Q: The target is the putative bacterial ribonuclease VapC: MKKIQIDTNGYAAFKRNNPIALEILRTAEYIGISVVVIGELLGGFKGGNKEKKNMEELNKFLDSPRVYILQIDEETAEFYAKIYWGLKKKGNPIPSNDMWVAASTMRHGISLFTFDEHFHLIDGLILKNTTF

The starting binder is a nanobody, numbered sequentially along its chain: EVQLVESGGGLVQTGGSLRLSCTASGSISSFIYMGWYRQVPGTQYELVAGITNEGRTVYEDSVKGRFTISRDNAKNTLYLQMNSLKPEDTGMYYCAGSEWLLEFDSWGQGTQVTVSS

This is the structural model for those sequences.
Amino acid sequence: MKKIQIDTNGYAAFKRNNPIALEILRTAEYIGISVVVIGELLGGFKGGNKEKKNMEELNKFLDSPRVYILQIDEETAEFYAKIYWGLKKKGNPIPSNDMWVAASTMRHGISLFTFDEHFHLIDGLILKNTTF
Amino acid sequence: EVQLVESGGGLVQTGGSLRLSCTASGSISSFIYMGWYRQVPGTQYELVAGITNEGRTVYEDSVKGRFTISRDNAKNTLYLQMNSLKPEDTGMYYCAGSEWLLEFDSWGQGTQVTVSS
Repeated sequence: MKKIQIDTNGYAAFKRNNPIALEILRTAEYIGISVVVIGELLGGFKGGNKEKKNMEELNKFLDSPRVYILQIDEETAEFYAKIYWGLKKKGNPIPSNDMWVAASTMRHGISLFTFDEHFHLIDGLILKNTTF
Repeated sequence: EVQLVESGGGLVQTGGSLRLSCTASGSISSFIYMGWYRQVPGTQYELVAGITNEGRTVYEDSVKGRFTISRDNAKNTLYLQMNSLKPEDTGMYYCAGSEWLLEFDSWGQGTQVTVSS
């Protein structure tokens, strides 16, 4: 049994019925989603023409008993700072929102389900294995 | 409530083949995802293969290239073709279906597959 966070592209894959995403989310004991990911989703919905439908689907997902919204707190910021300097030392910058998602994942001691290769650059971040 | 019943299990030698069927008491067209799972007693259920209503598939690594999942909505049946069987494929095989993305709505009772050396 696994505790995971999903990122924005993980949620998008789930909504497109990607069978890897479906199987991972179906079997996860705990599904975290940070307010950073929710913000990216809401921003994307406002840019499209299906905002109401997309909001209804997101609200249904967030209402699942296994889904937990992860807040950003001072401890998360400490993880962010470590990630930022670790990546800077390597010369491997990644988007700030990805660093917050990684920090949130580490802050809660869980793994990250993502299809984004950027996250492999972050030391100490545990990535959910997408092979079965 | 749709009932699922597995069949086609049995005893087979290493290298052999079996075809499992999962027959539904009603329509499976509402299942957005169906899968085969296996268990050796005293262990957790493990994914074998899954298939969406659009036909996209996922396989456990140890069965890729050897097993093929398919579904026939007209016959309300899910299939698992199992080729090149190995002793480690031994277990109770269950089918399951989900109308909701995060939960399975139906599980079968299982069919035993035993692969002998």

A: All structures and binding outcomes here are computed predictions, not measurements.

Q: Does Y33G/S98L weaken or strengthen the binder's association with the target?

A: It weakens the predicted association greatly, leaving no reliable pose. In CDR1, Y33 rests against target L22 and E23 and hydrogen-bonds to E23, which glycine cannot reproduce. S98, in CDR3, has no stable contact to lose, though its own mutation cannot be judged separately.

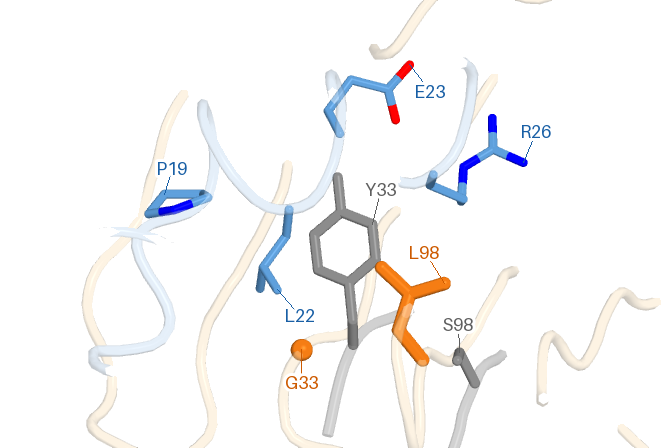
Y33G/S98L near target P19, L22, E23 and R26, with old side chains gray, new ones orange and target residues blue. Dashes in these pictures mark polar contacts in a single prediction; the text counts only contacts that most of the models share.

Q: Can Y33N/R56I out-bind the baseline?

A: No, it is predicted to fall far short, with no dependable pose. Asparagine lacks tyrosine's ring and reach, while isoleucine cannot replace the hydrogen bonds from CDR2's R56 to the target backbone at R16 and N17. Either loss could matter.

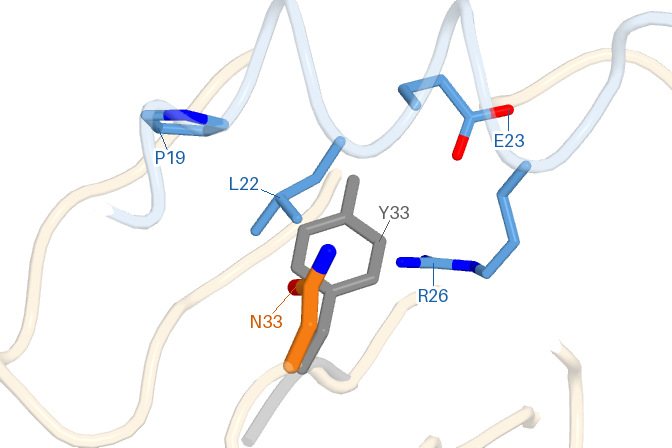
Y33N beside target P19, L22, E23 and R26.

Q: Any binding penalty from V58A/F104I?

A: Yes, a large predicted penalty, and the binder's placement becomes uncertain. V58 in CDR2 touches target P19 and F132, and F104 in CDR3 lies against target R26. Shrinking both probably loosens the packing in separate places.

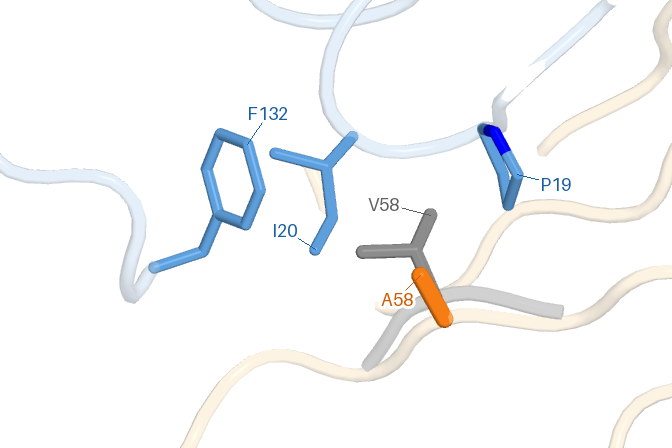
V58A overlaid on the baseline pose, with target P19, I20 and F132.

Q: Is R56Y/L101F an upgrade for binding?

A: No, it is a predicted sideways move, so the baseline stays. Y56 keeps contact with target P19 but loses the backbone hydrogen bonds. In CDR3, F101 keeps target F14 and trades L22 for L25 and F61. Both mutations may be tolerated, or their effects may cancel.

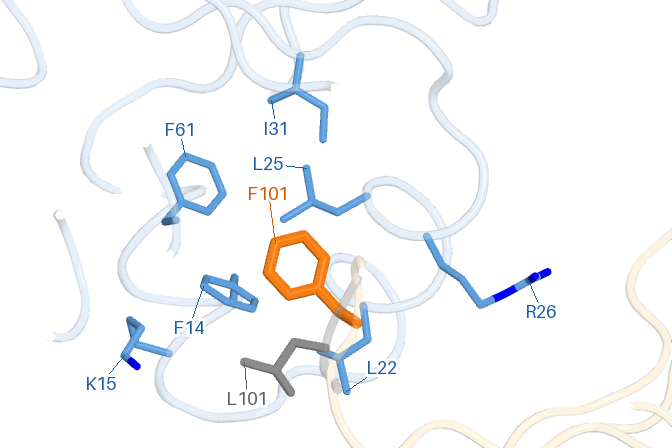
L101F among target F14, L22, L25 and F61.

Q: Any binding benefit from R56M/L102F?

A: No predicted benefit and no harm, so neither is kept. M56 replaces hydrogen bonding with packing against target N17 and P19. F102 adds contacts with target R26 and I31 but loses its backbone hydrogen bond to R66, which now forms a salt bridge with binder E103. The exchanges seem to balance.

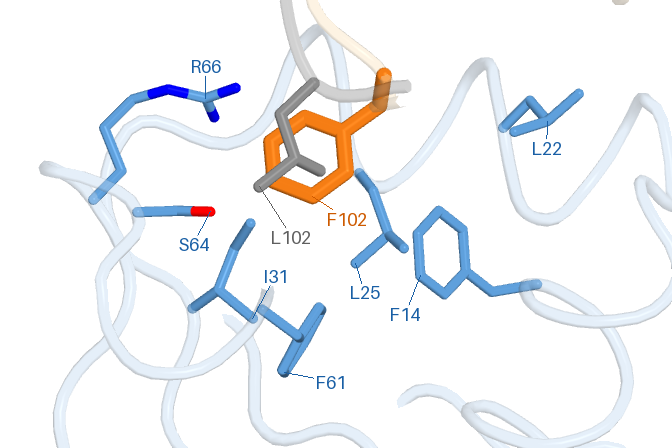
L102F among target F14, L25, I31, F61 and R66.

Q: Does Y59R/W100Y weaken or strengthen the association?

A: It weakens it in the model. Binder position 59 only grazes target F132 either way. W100 lies against target K60, which the smaller tyrosine hardly reaches, so the lost ring surface is the likelier cause.

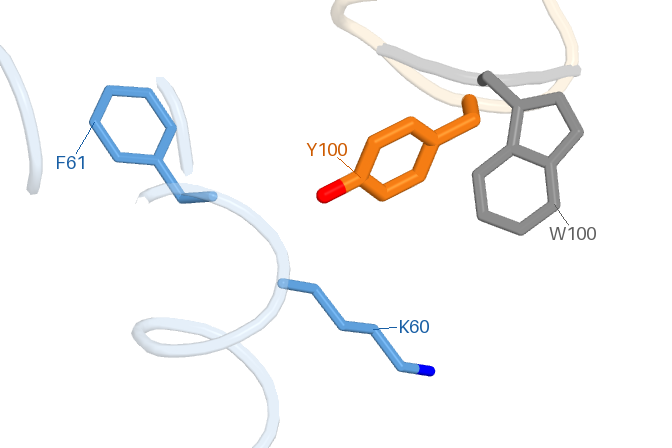
W100Y beside target K60 and F61.

Q: Can Y33K/T57A out-bind the baseline?

A: No, predicted binding falls far short, and no trustworthy pose emerges. Lysine could in principle pair with target E23, but it offers no flat ring to cover L22. Binder T57 only brushes target P19, which points suspicion at Y33K.

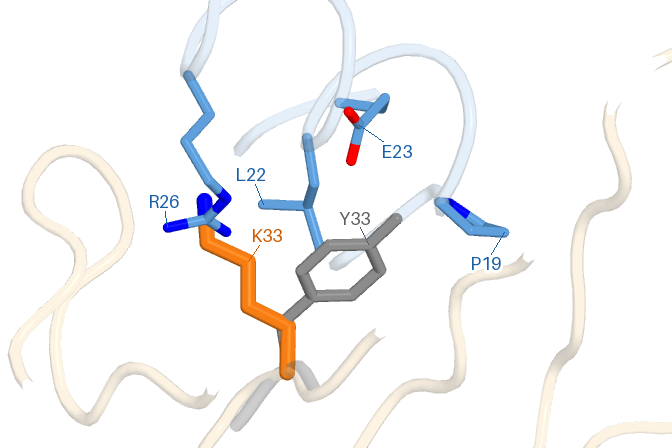
Y33K overlaid on the baseline pose, with target P19, L22, E23 and R26.

Q: Any binding penalty from Y33W/L102V?

A: Yes, a heavy predicted one, without a settled pose. Tryptophan is aromatic but bulkier, and lacks tyrosine's hydroxyl for target E23. Valine may be too short to reach target F14, L25 and F61 as L102 does.

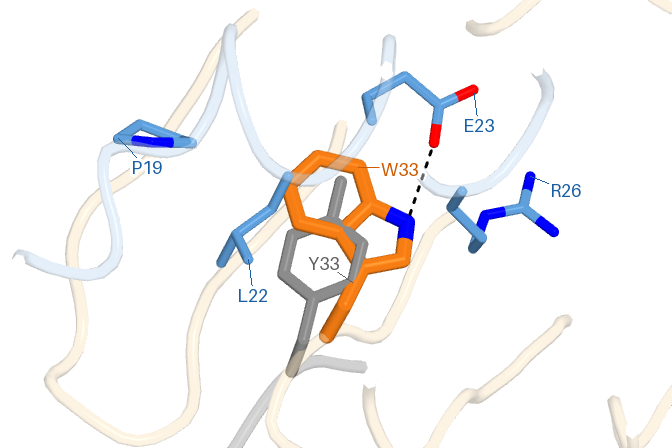
Y33W beside target P19, L22, E23 and R26.

Q: Is Y33R/W100Y an upgrade?

A: No, it is a steep predicted downgrade, with no credible pose. W100Y, which thins the contact with target K60, also appears in the milder Y59R/W100Y mutant. That suggests further damage from replacing Y33, even with a charge complementary to target E23.

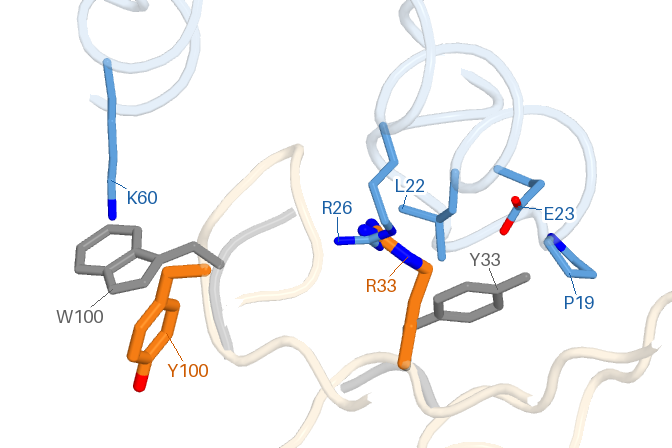
Y33R/W100Y overlaid on the baseline pose, with target L22, E23 and K60.

Q: Any binding benefit from V58Y/L101T?

A: None. It is a major predicted liability, and the pose is unresolved. Tyrosine may crowd the space by target P19 and F132, while threonine offers less hydrophobic surface to target F14 and L22.

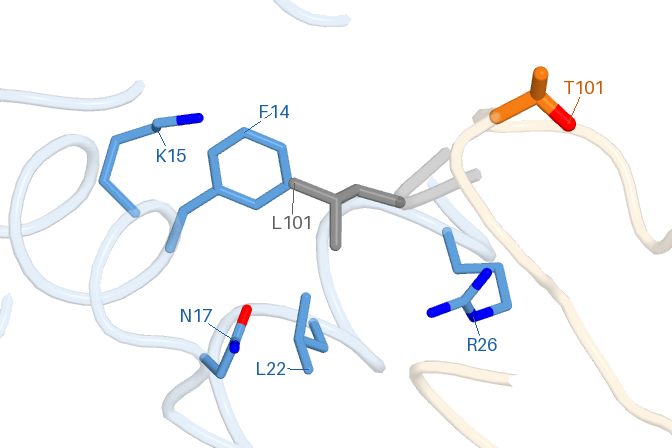
L101T overlaid on the baseline pose, with target F14, K15 and L22.

Q: Does S98L/E103L weaken or strengthen the association?

A: It strengthens the predicted association and becomes the baseline. Neither original residue has a stable contact. Now L98 lies against target R26, while L103 meets target F14, F61 and S64 and hydrogen-bonds through its backbone to R66. Leucine plausibly suits that aromatic patch better than charged glutamate.

Nearby contacts shift: binder L101, L102 and F104 release target F14, L25 and R26, respectively, while binder I32 gains target L22 and binder T52 hydrogen-bonds to target N17. S98L's presence here also implicates Y33G in the first mutant's decline.

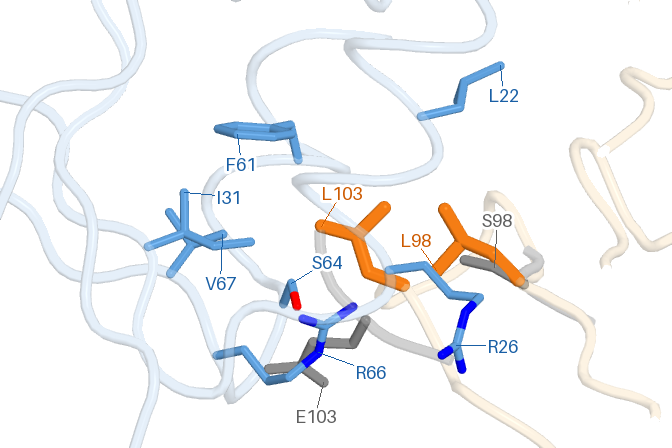
S98L/E103L with the old binder overlaid on the new pose, near target R26, F61, S64 and R66.

Q: Can R56S/L101P out-bind this new baseline?

A: Yes, the model says it can, and both mutations carry forward. S56 keeps target P19 but gives up R16 and N17. P101 touches target K60, where L101 has no stable partner, and binder W100 shifts its packing from target E57 to F61. Proline may hold CDR3 in a useful shape, though its effect is not isolated.

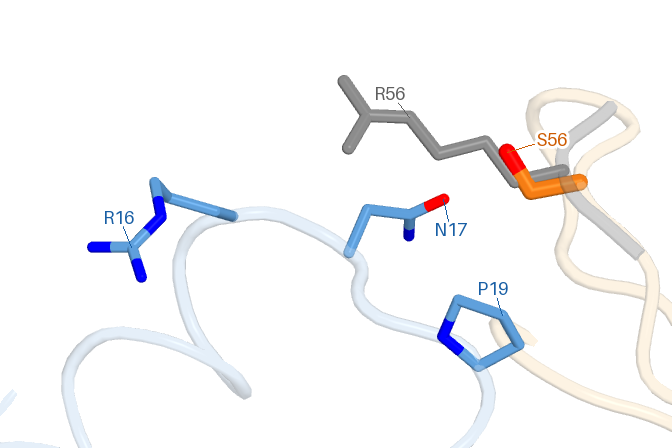
R56S beside target R16, N17 and P19.

Q: Any binding penalty from T57M/L103D?

A: Yes, a predicted penalty. D103 loses leucine's contacts with target F14, F61 and S64, along with the backbone bond to R66, probably because burying a charge there is costly. Binder position 57 still only skims target P19.

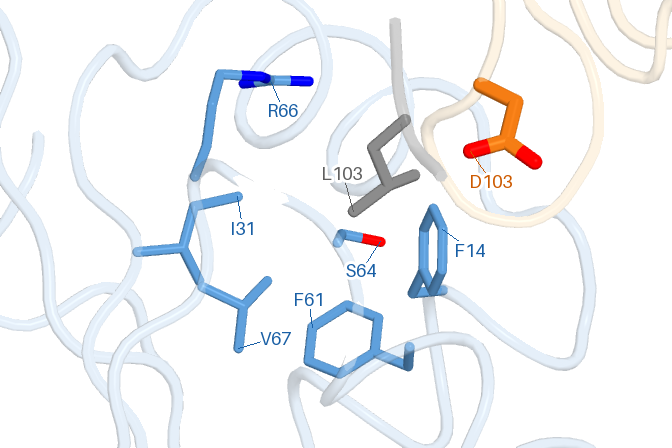
L103D near target F14, F61, S64 and R66.

Q: Is Y33A/F104Q an upgrade?

A: No, it is a severe predicted downgrade, with no reliable placement. In this baseline, Y33 spans target P19, L22, E23 and R26, and F104 covers target P65. Both rings disappear, as does the hydroxyl that can bond to E23.

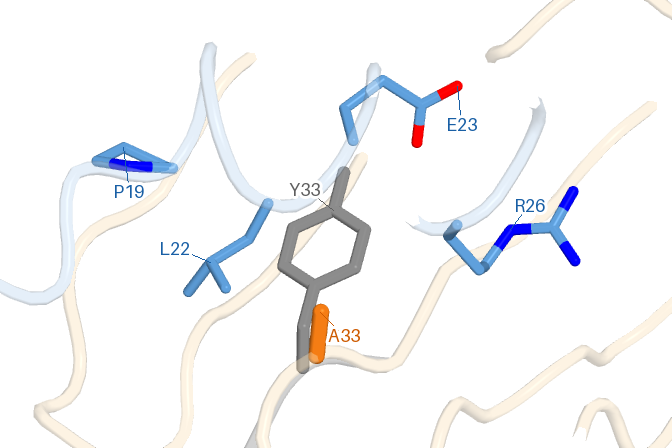
Y33A overlaid on the baseline pose, with target P19, L22, E23 and R26.

Q: Any binding benefit from N53D/D105S?

A: None. It is a predicted liability. D53 loses the hydrogen bond to target N17, and neutral S105 loses the salt bridge to target R26. Binder T52 also stops bonding to N17, so the loss of polar pairings is a likely cause.

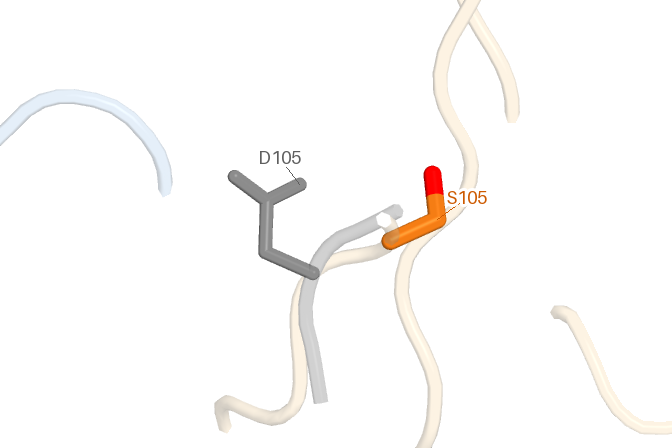
D105S with the old binder overlaid on the new pose and no target residue close enough to draw.

Q: Does T57A/W100R weaken or strengthen the association?

A: It weakens it sharply in the prediction. W100 nestles against target F14, K60 and F61, whereas arginine finds no lasting contact and may be repelled by K60. A57 loses only a glancing touch on target P19, making W100R the likelier culprit.

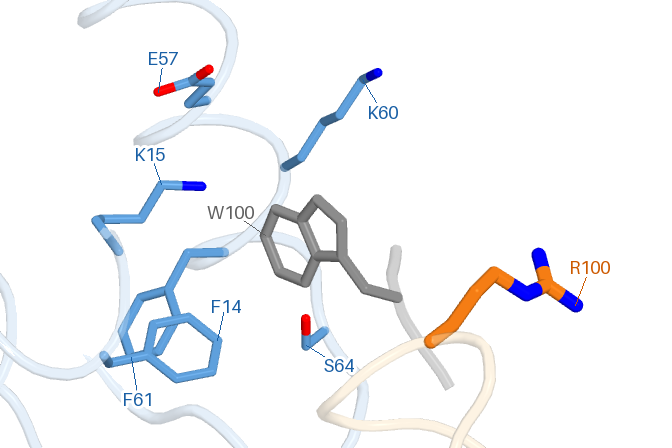
W100R near target F14, E57, K60 and F61.

Q: Can S56M/P101S out-bind the baseline?

A: No, it is predicted to fall far short. M56 adds contact with target N17, and S101 swaps packing on target K60 for a backbone hydrogen bond to S64. Binder W100 loses target F61, and binder L103 loses target F14. Since M56 seems tolerated in R56M/L102F, a loop rearranged without its proline is the more plausible explanation.

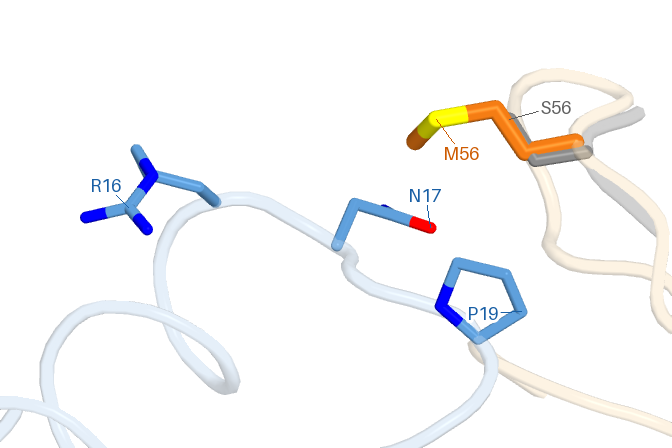
S56M beside target R16, N17 and P19.

Q: Any binding penalty from V58L/E99V?

A: None. It is a predicted bonus, and both mutations are kept. L58 retains target P19 and F132 and also reaches I20 and E23, apparently filling the space better than valine. Binder position 99 has no stable contact before or after, so contacts cannot explain any part it plays.

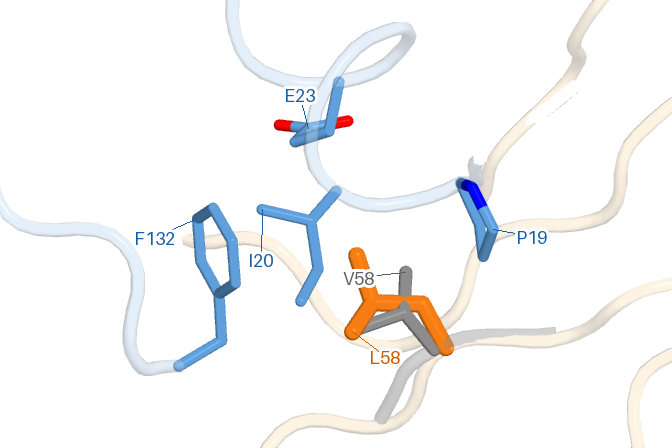
V58L among target P19, I20, E23 and F132.

Q: Which design comes out best overall?

A: The one carrying R56S/V58L/S98L/E99V/L101P/E103L, which has a confidently modelled interface and is predicted to bind far better than the start: EVQLVESGGGLVQTGGSLRLSCTASGSISSFIYMGWYRQVPGTQYELVAGITNEGSTLYEDSVKGRFTISRDNAKNTLYLQMNSLKPEDTGMYYCAGLVWPLLFDSWGQGTQVTVSS

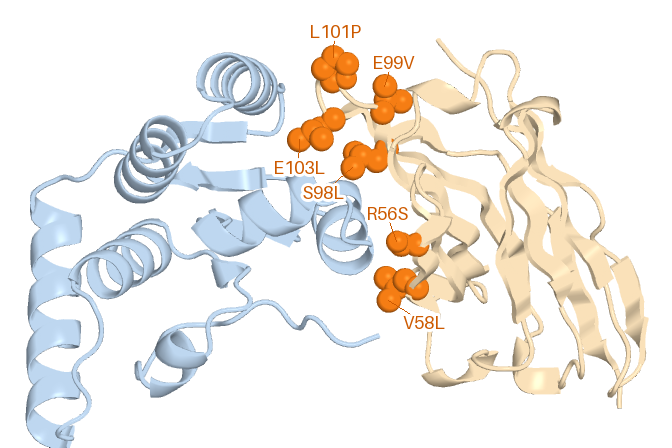
The whole final complex, with the target pale blue, the binder pale orange and side chains that differ from the start as orange spheres.

Q: What does this target want from a binder?

A: The predictions favor tyrosine at binder position 33, covering the target helix around L22 and bonding to E23, with leucine at 58 between target P19 and F132. In CDR3, they favor hydrophobic W100 and L103 against target F14 and F61, with proline at 101. Binder Y37, L98 and D105 surround target R26 with a hydrogen bond, packing and a salt bridge, while polar T52 and N53 bond to target N17. Binder position 56 appears more forgiving, and a small serine suffices.

They disfavor replacing Y33, putting charges at 100 or 103, shrinking W100, or removing P101 or the polar partners of target N17 and R26. Mutants with alanine or tyrosine at 58 also fare badly. Because the mutations come in pairs, each single-position preference remains an inference.